Engineer: How does a minibinder grip a surface that mixes acidic side chains with exposed aromatic rings? That is the problem at this site on an SMI1/KNR4 family protein from Paracidovorax.

Target: MQKTKISELLDACSVLNLPAKEISAENFEDKKNEIFKKFRPEQTVNHYSIGGDSIVLPTEDYEFTLFENFPDIGFLLFFGNDSKEGCLSIEGLSKLSKIMENCYGMEYFVSEQDASFLISVNWYVINLQGAAKEWMPR

Starting binder: SNFAGKKKVTNREADEIAKEILEKHKGKDYYLYEQTKNMSDEEAKEYLAKYFRENLRPGVELLMSYGLTEEQALRVIVKEAMPRNRAIAAQ

Analyst: Carboxylates need polar partners, while rings offer surface to pack against. The structures are computed, and every change in binding reflects how a prediction model rates the interface, not a measurement.

Engineer: What does Arg86→Leu do, in the binder's helix 4?

Analyst: It ranks about level with the start, which stays the running best. Arginine rests against target Tyr124, and leucine also reaches target Tyr48, so the charge appears dispensable.

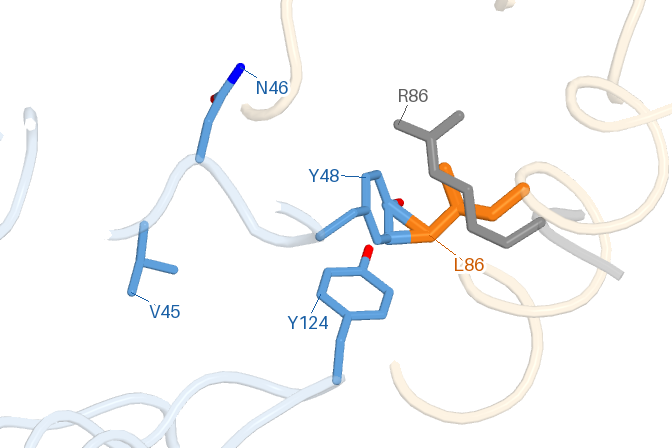
Arg86→Leu near target Tyr48 and Tyr124, with the old side chain gray, the new one orange and target residues blue. Here and below, any dashes link polar atoms that lie close in one sampled model; the discussion ignores those that don't recur across predictions.

Engineer: And Asn11→Tyr in helix 1, with Arg86→Val?

Analyst: Predicted affinity decreases. Tyrosine loses asparagine's hydrogen bonds to the backbone of target Met100 and Cys103, and valine no longer holds target Tyr124. Binder Lys19 also loses its salt bridge to target Glu60. Either substitution could be responsible.

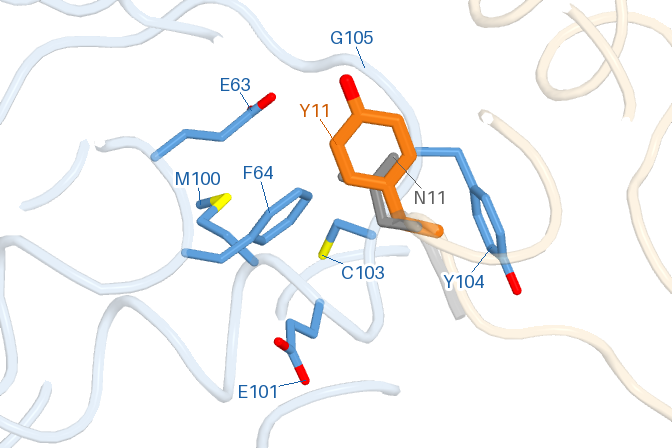
Asn11→Tyr among target Phe64, Glu101, Cys103 and Tyr104.

Engineer: What about Val9→Ile, in the loop before helix 1?

Analyst: This variant ranks higher and becomes the running best. Both residues make the same backbone hydrogen bond to target Tyr104, so the contacts don't explain the gain.

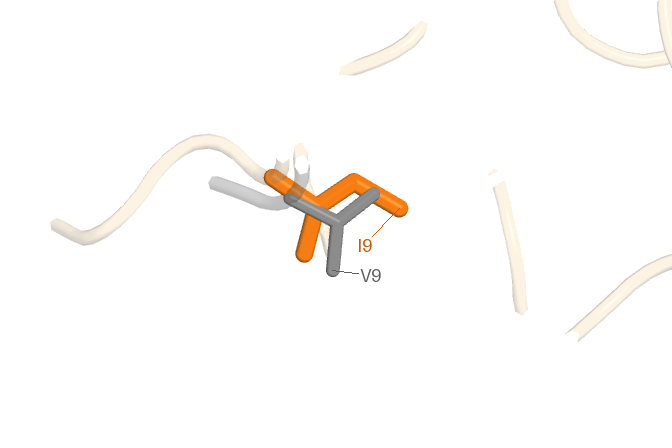
Val9→Ile, with no target residue close enough to draw.

Engineer: How do Val78→Tyr and Met82→Leu fare in helix 4?

Analyst: Predicted affinity decreases sharply. Both positions still touch target Trp123, but leucine loses methionine's contact with target Tyr124. Perhaps a long, flexible chain spans those rings better, or tyrosine is too bulky.

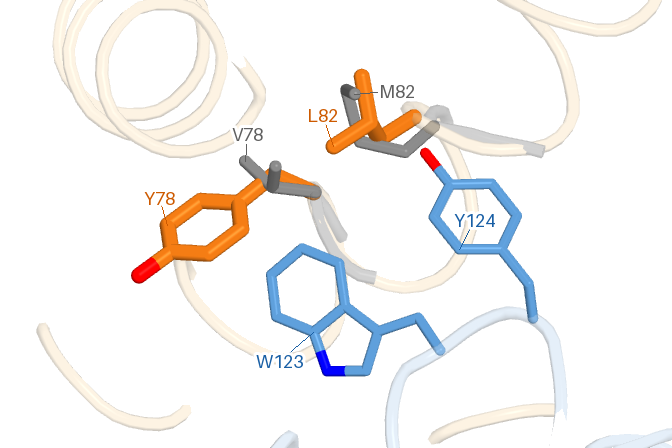
Val78→Tyr and Met82→Leu beside target Trp123 and Tyr124.

Engineer: Suppose Leu68→Val, just before helix 4, joins Glu71→Met and Arg75→Tyr within it?

Analyst: The variant ranks far lower, with no reliable placement on the target. In the running best, Leu68 lies against target Tyr104 and Glu71 against target Gln2. Arg75 pairs with target Glu8 and hydrogen-bonds to the target's Tyr104 backbone. Tyrosine cannot replace that salt bridge, a plausible but unisolated cause.

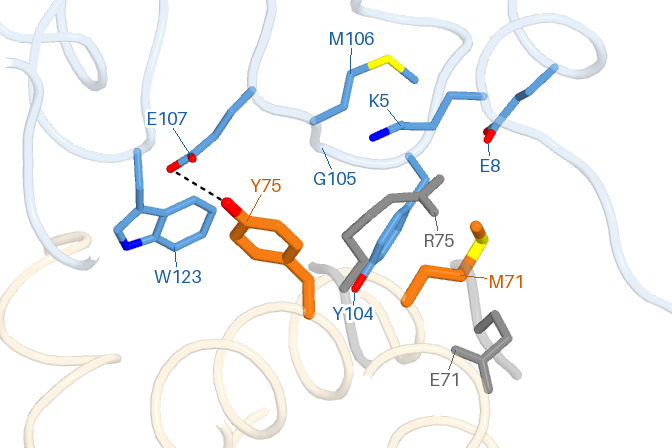
Arg75→Tyr and Glu71→Met near target Lys5, Glu8 and Tyr104.

Engineer: What comes of Lys8→Leu in the opening loop, Lys45→Gln in helix 2 and Ala89→Gly in helix 4?

Analyst: Predicted affinity is essentially unchanged. Position 8 lets go of target Tyr104, while binder Lys7 picks it up. Glutamine trades the salt bridge with target Glu107 for a hydrogen bond to target Trp123, so losses may be offset. Position 89 has no lasting contact either way.

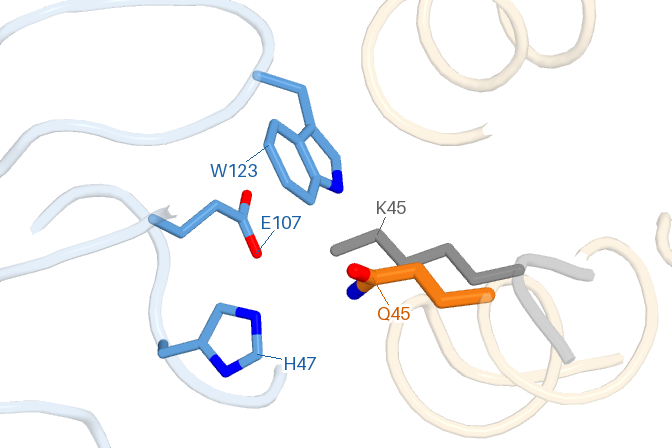
Lys45→Gln near target His47, Glu107 and Trp123.

Engineer: And Asp15→Asn alone, in helix 1?

Analyst: The ranking holds steady. Aspartate sits near the like charge of target Glu63, while asparagine only grazes that residue and target Phe64. The repulsion seems to cost little.

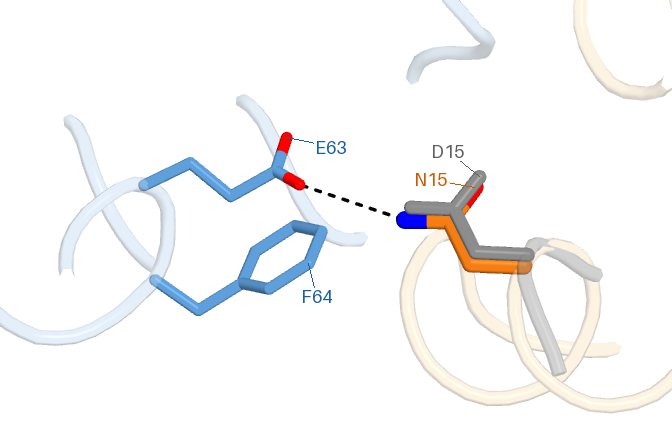
Asp15→Asn beside target Glu63 and Phe64.

Engineer: What about Asp15→Glu with Arg75→Ala?

Analyst: There is a large decrease in predicted affinity, and the binder's position becomes uncertain. Glutamate keeps the negative charge that sat near target Glu63, while alanine cannot supply arginine's bonds to target Glu8 and Tyr104. Suspicion again falls on losing Arg75, though it never changes alone.

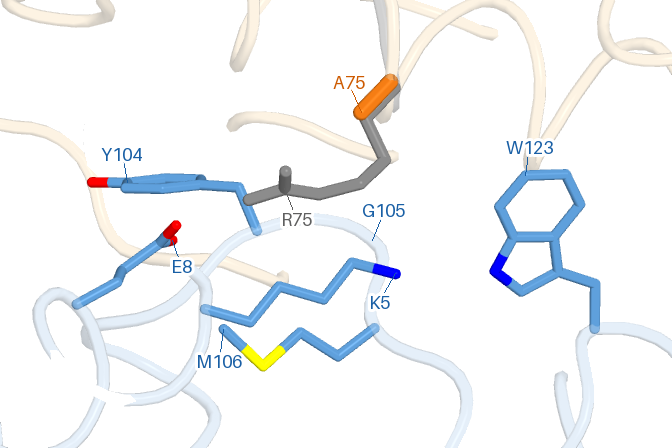
Arg75→Ala, laid onto the earlier design's pose, near target Glu8 and Tyr104.

Engineer: How about Thr10→Ile, just before helix 1, with Leu68→Arg and Lys79→Arg in helix 4?

Analyst: That ranks much lower, with no dependable bound structure to inspect. Threonine hydrogen-bonds to target Glu101, leucine covers target Tyr104, and lysine pairs with target Glu63 while leaning on target Trp123. Losing a hydroxyl, charging a greasy contact or enlarging the cation could each contribute.

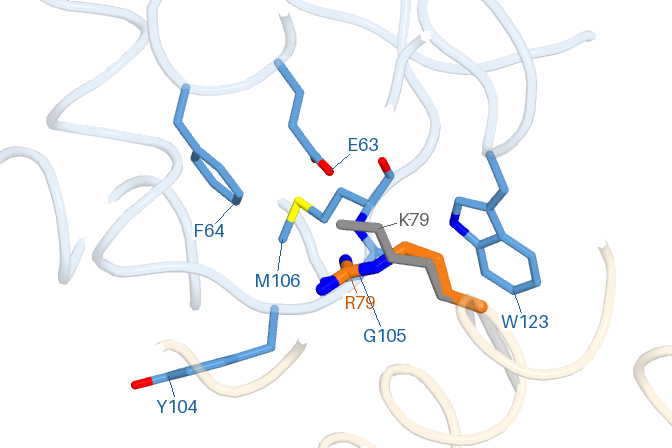
Lys79→Arg, laid onto the earlier design's pose, near target Glu63 and Trp123.

Engineer: What happens with Asp15→Trp and, in helix 4, Gln72→Gly?

Analyst: Predicted affinity barely moves. Tryptophan replaces the repulsion from target Glu63 with packing against target Glu60. Glycine gives up glutamine's hydrogen bond to target Glu8 and only brushes target Tyr104. Neighboring contacts rearrange and may compensate.

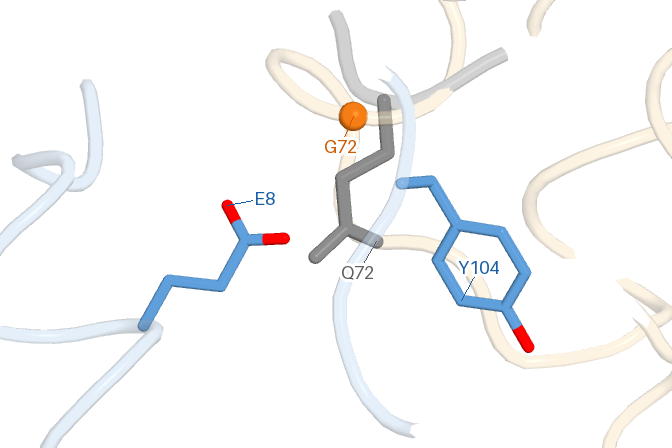
Gln72→Gly beside target Glu8 and Tyr104.

Engineer: And Val76→Met, in the same helix?

Analyst: It ranks lower. Both side chains meet target Tyr104, but binder Asp41 loses a hydrogen bond to target Tyr124. The longer chain may nudge the binder out of position.

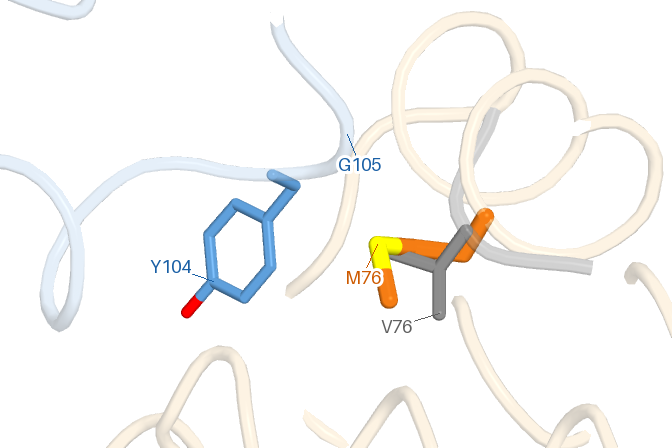
Val76→Met near target Tyr104 and Gly105.

Engineer: What do Asn11→Glu and Val78→Met do together?

Analyst: They leave the ranking about where it is. Glutamate swaps asparagine's side-chain hydrogen bonds for one to the backbone of target Gly105, but approaches the like charge of target Glu63. Methionine lies on target Trp123 as valine does, suggesting room for a flexible chain.

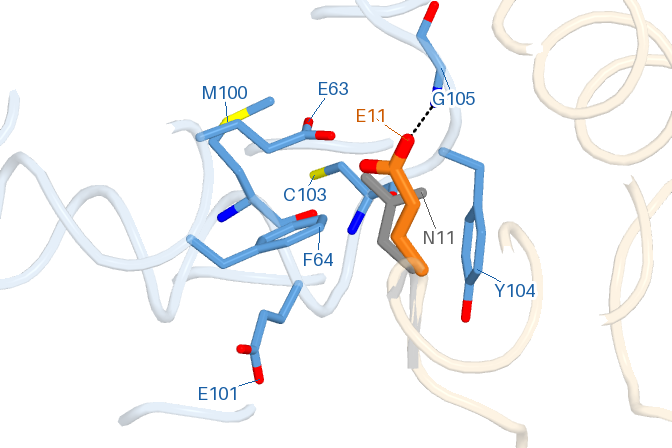
Asn11→Glu among target Glu63, Phe64 and Gly105.

Engineer: What about Asn11→Gly with Glu46→Lys in helix 2?

Analyst: Predicted affinity increases, making this the running best. Glycine sheds asparagine's side-chain contacts but keeps the backbone hydrogen bond with target Glu101. Position 46 has no persistent contact before or after. A closer fit at 11 or more positive charge facing an acidic target might help, but the two can't be separated.

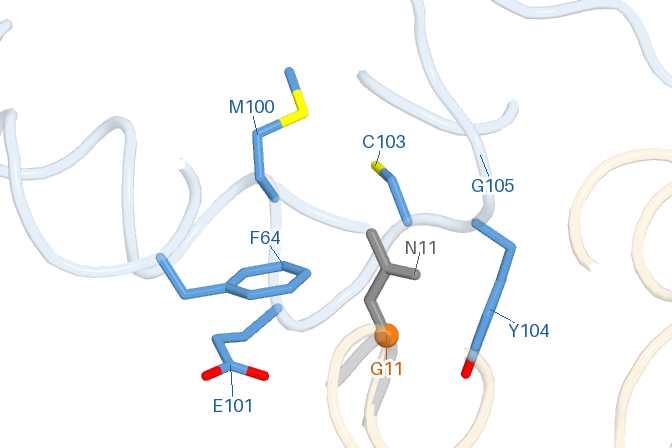
Asn11→Gly near target Phe64, Glu101 and Tyr104.

Engineer: On that background, how does Asp15→Asn do with Asp41→Glu in helix 2?

Analyst: It ranks about the same. Asparagine turns the repulsion from target Glu63 into a hydrogen bond, and glutamate keeps aspartate's bond to target Tyr124 while adding packing. Neither is carried forward.

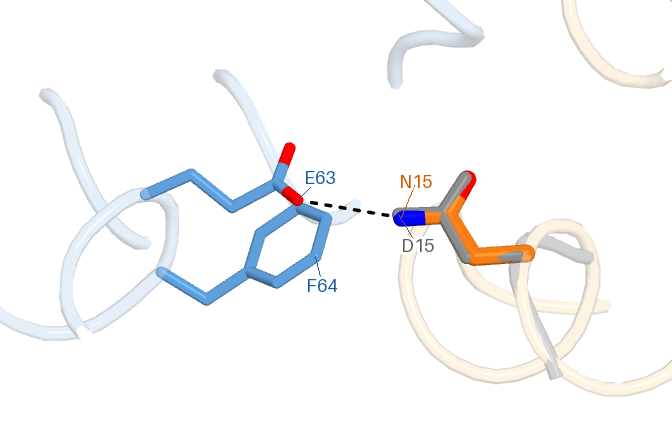
Asp15→Asn next to target Glu63 and Phe64.

Engineer: And Asp15→Asn with Glu80→His and Pro83→Leu, both in helix 4?

Analyst: This combination ranks higher and is the new running best. Asparagine again bonds to target Glu63, although binder Thr10 loses its bond to target Glu101. Leucine takes over proline's contact with target Tyr124, and position 80 stays without a regular partner. Since Asn15 brings no gain in earlier variants, removing a helical proline or another acid may matter more.

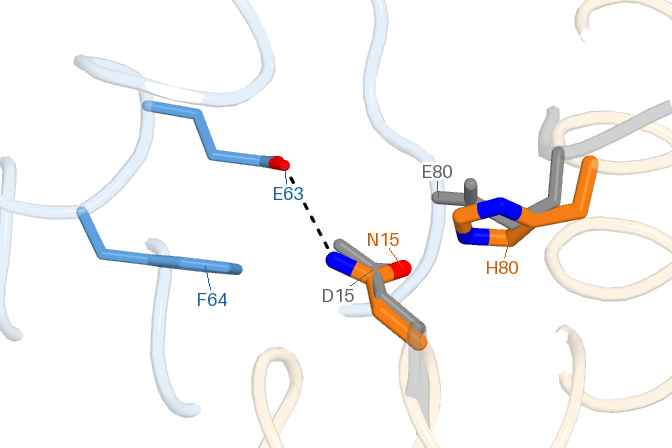
Asp15→Asn and Glu80→His, with target Glu63 and Phe64.

Engineer: What follows from Arg12→Ala in helix 1, with Leu68→Phe?

Analyst: A decrease in predicted affinity. Alanine still touches target Phe64 but forfeits the salt bridge to target Glu101, while phenylalanine keeps leucine's contact with target Tyr104. The missing charge pair is the more visible explanation, though the larger ring could contribute.

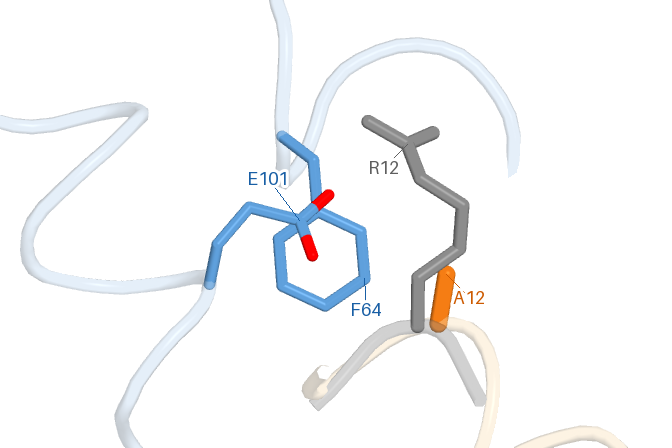
Arg12→Ala beside target Phe64 and Glu101.

Engineer: What if Asn15→Asp restores the acid, alongside Leu62→Glu in helix 3?

Analyst: Predicted affinity stays much the same. The hydrogen bond to target Glu63 reverts to repulsion, and neither residue at 62 engages the target. Position 15 again looks tolerant.

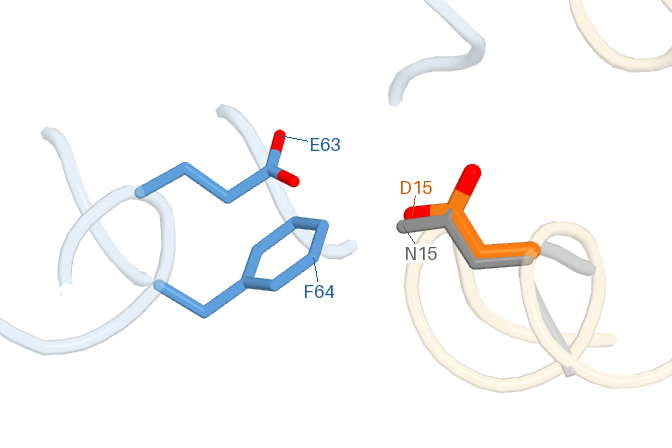
Asn15→Asp near target Glu63 and Phe64.

Engineer: How do Lys45→His, Leu68→Asp and Gln72→Glu fare?

Analyst: They rank far lower. Histidine loses lysine's salt bridge to target Glu107 and scarcely reaches target Trp123. Aspartate hydrogen-bonds to target Tyr104, but binder Ile9 loses its backbone bond there. Glutamate faces target Glu8 with a like charge where glutamine made a hydrogen bond. Because earlier variants tolerate other losses at 45 and 72, the added acids are the likelier cause.

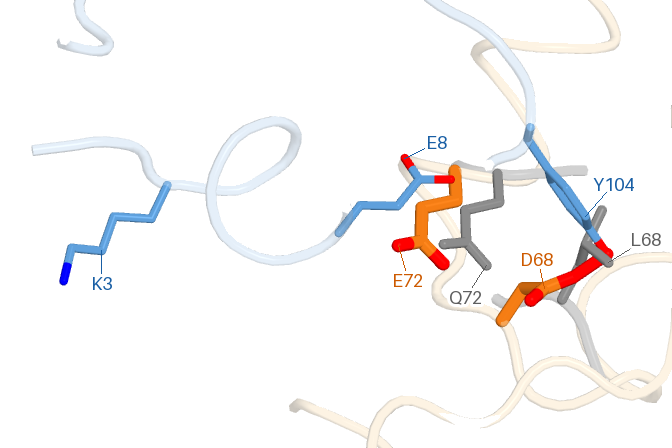
Gln72→Glu and Leu68→Asp near target Lys3, Glu8 and Tyr104.

Engineer: Which design comes out best overall?

Analyst: The one carrying Val9→Ile, Asn11→Gly, Asp15→Asn, Glu46→Lys, Glu80→His and Pro83→Leu. It ranks far higher than the start, with a confidently predicted interface.

Final binder: SNFAGKKKITGREANEIAKEILEKHKGKDYYLYEQTKNMSDEEAKKYLAKYFRENLRPGVELLMSYGLTEEQALRVIVKHAMLRNRAIAAQ

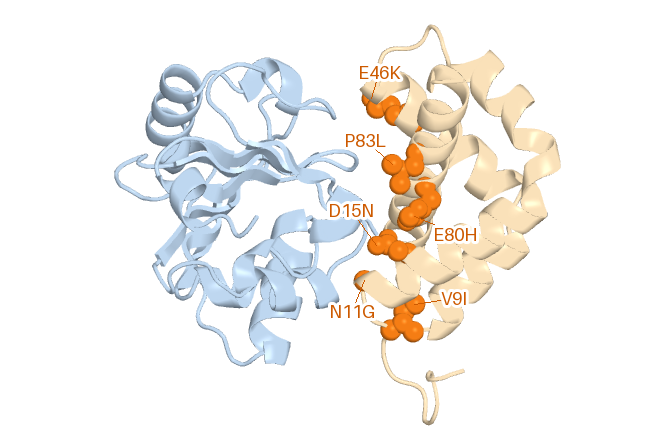
The final complex, with the target pale blue, the binder pale orange and side chains that differ from the start as orange spheres.

Engineer: So what does this target want from a binder?

Analyst: The predictions favor nonpolar packing on its rings and positive partners for its acids. Binder Leu68 and a compact Val76 cover target Tyr104, with Ile9 bonding to it through the backbone. Val78, Met82 and Leu83 cover target Trp123 and Tyr124. Binder Arg75, Arg12 and Lys79 pair with target Glu8, Glu101 and Glu63 respectively, though their individual worth is inferred from combined substitutions. Glycine suffices at binder position 11, while 15 and 86 allow some variety.

The predictions disfavor methionine at 76, and combinations that remove Arg75 or Arg12, put tyrosine at 11 or 78, or bring acids to 68 and 72, beside the target's Tyr104 and Glu8.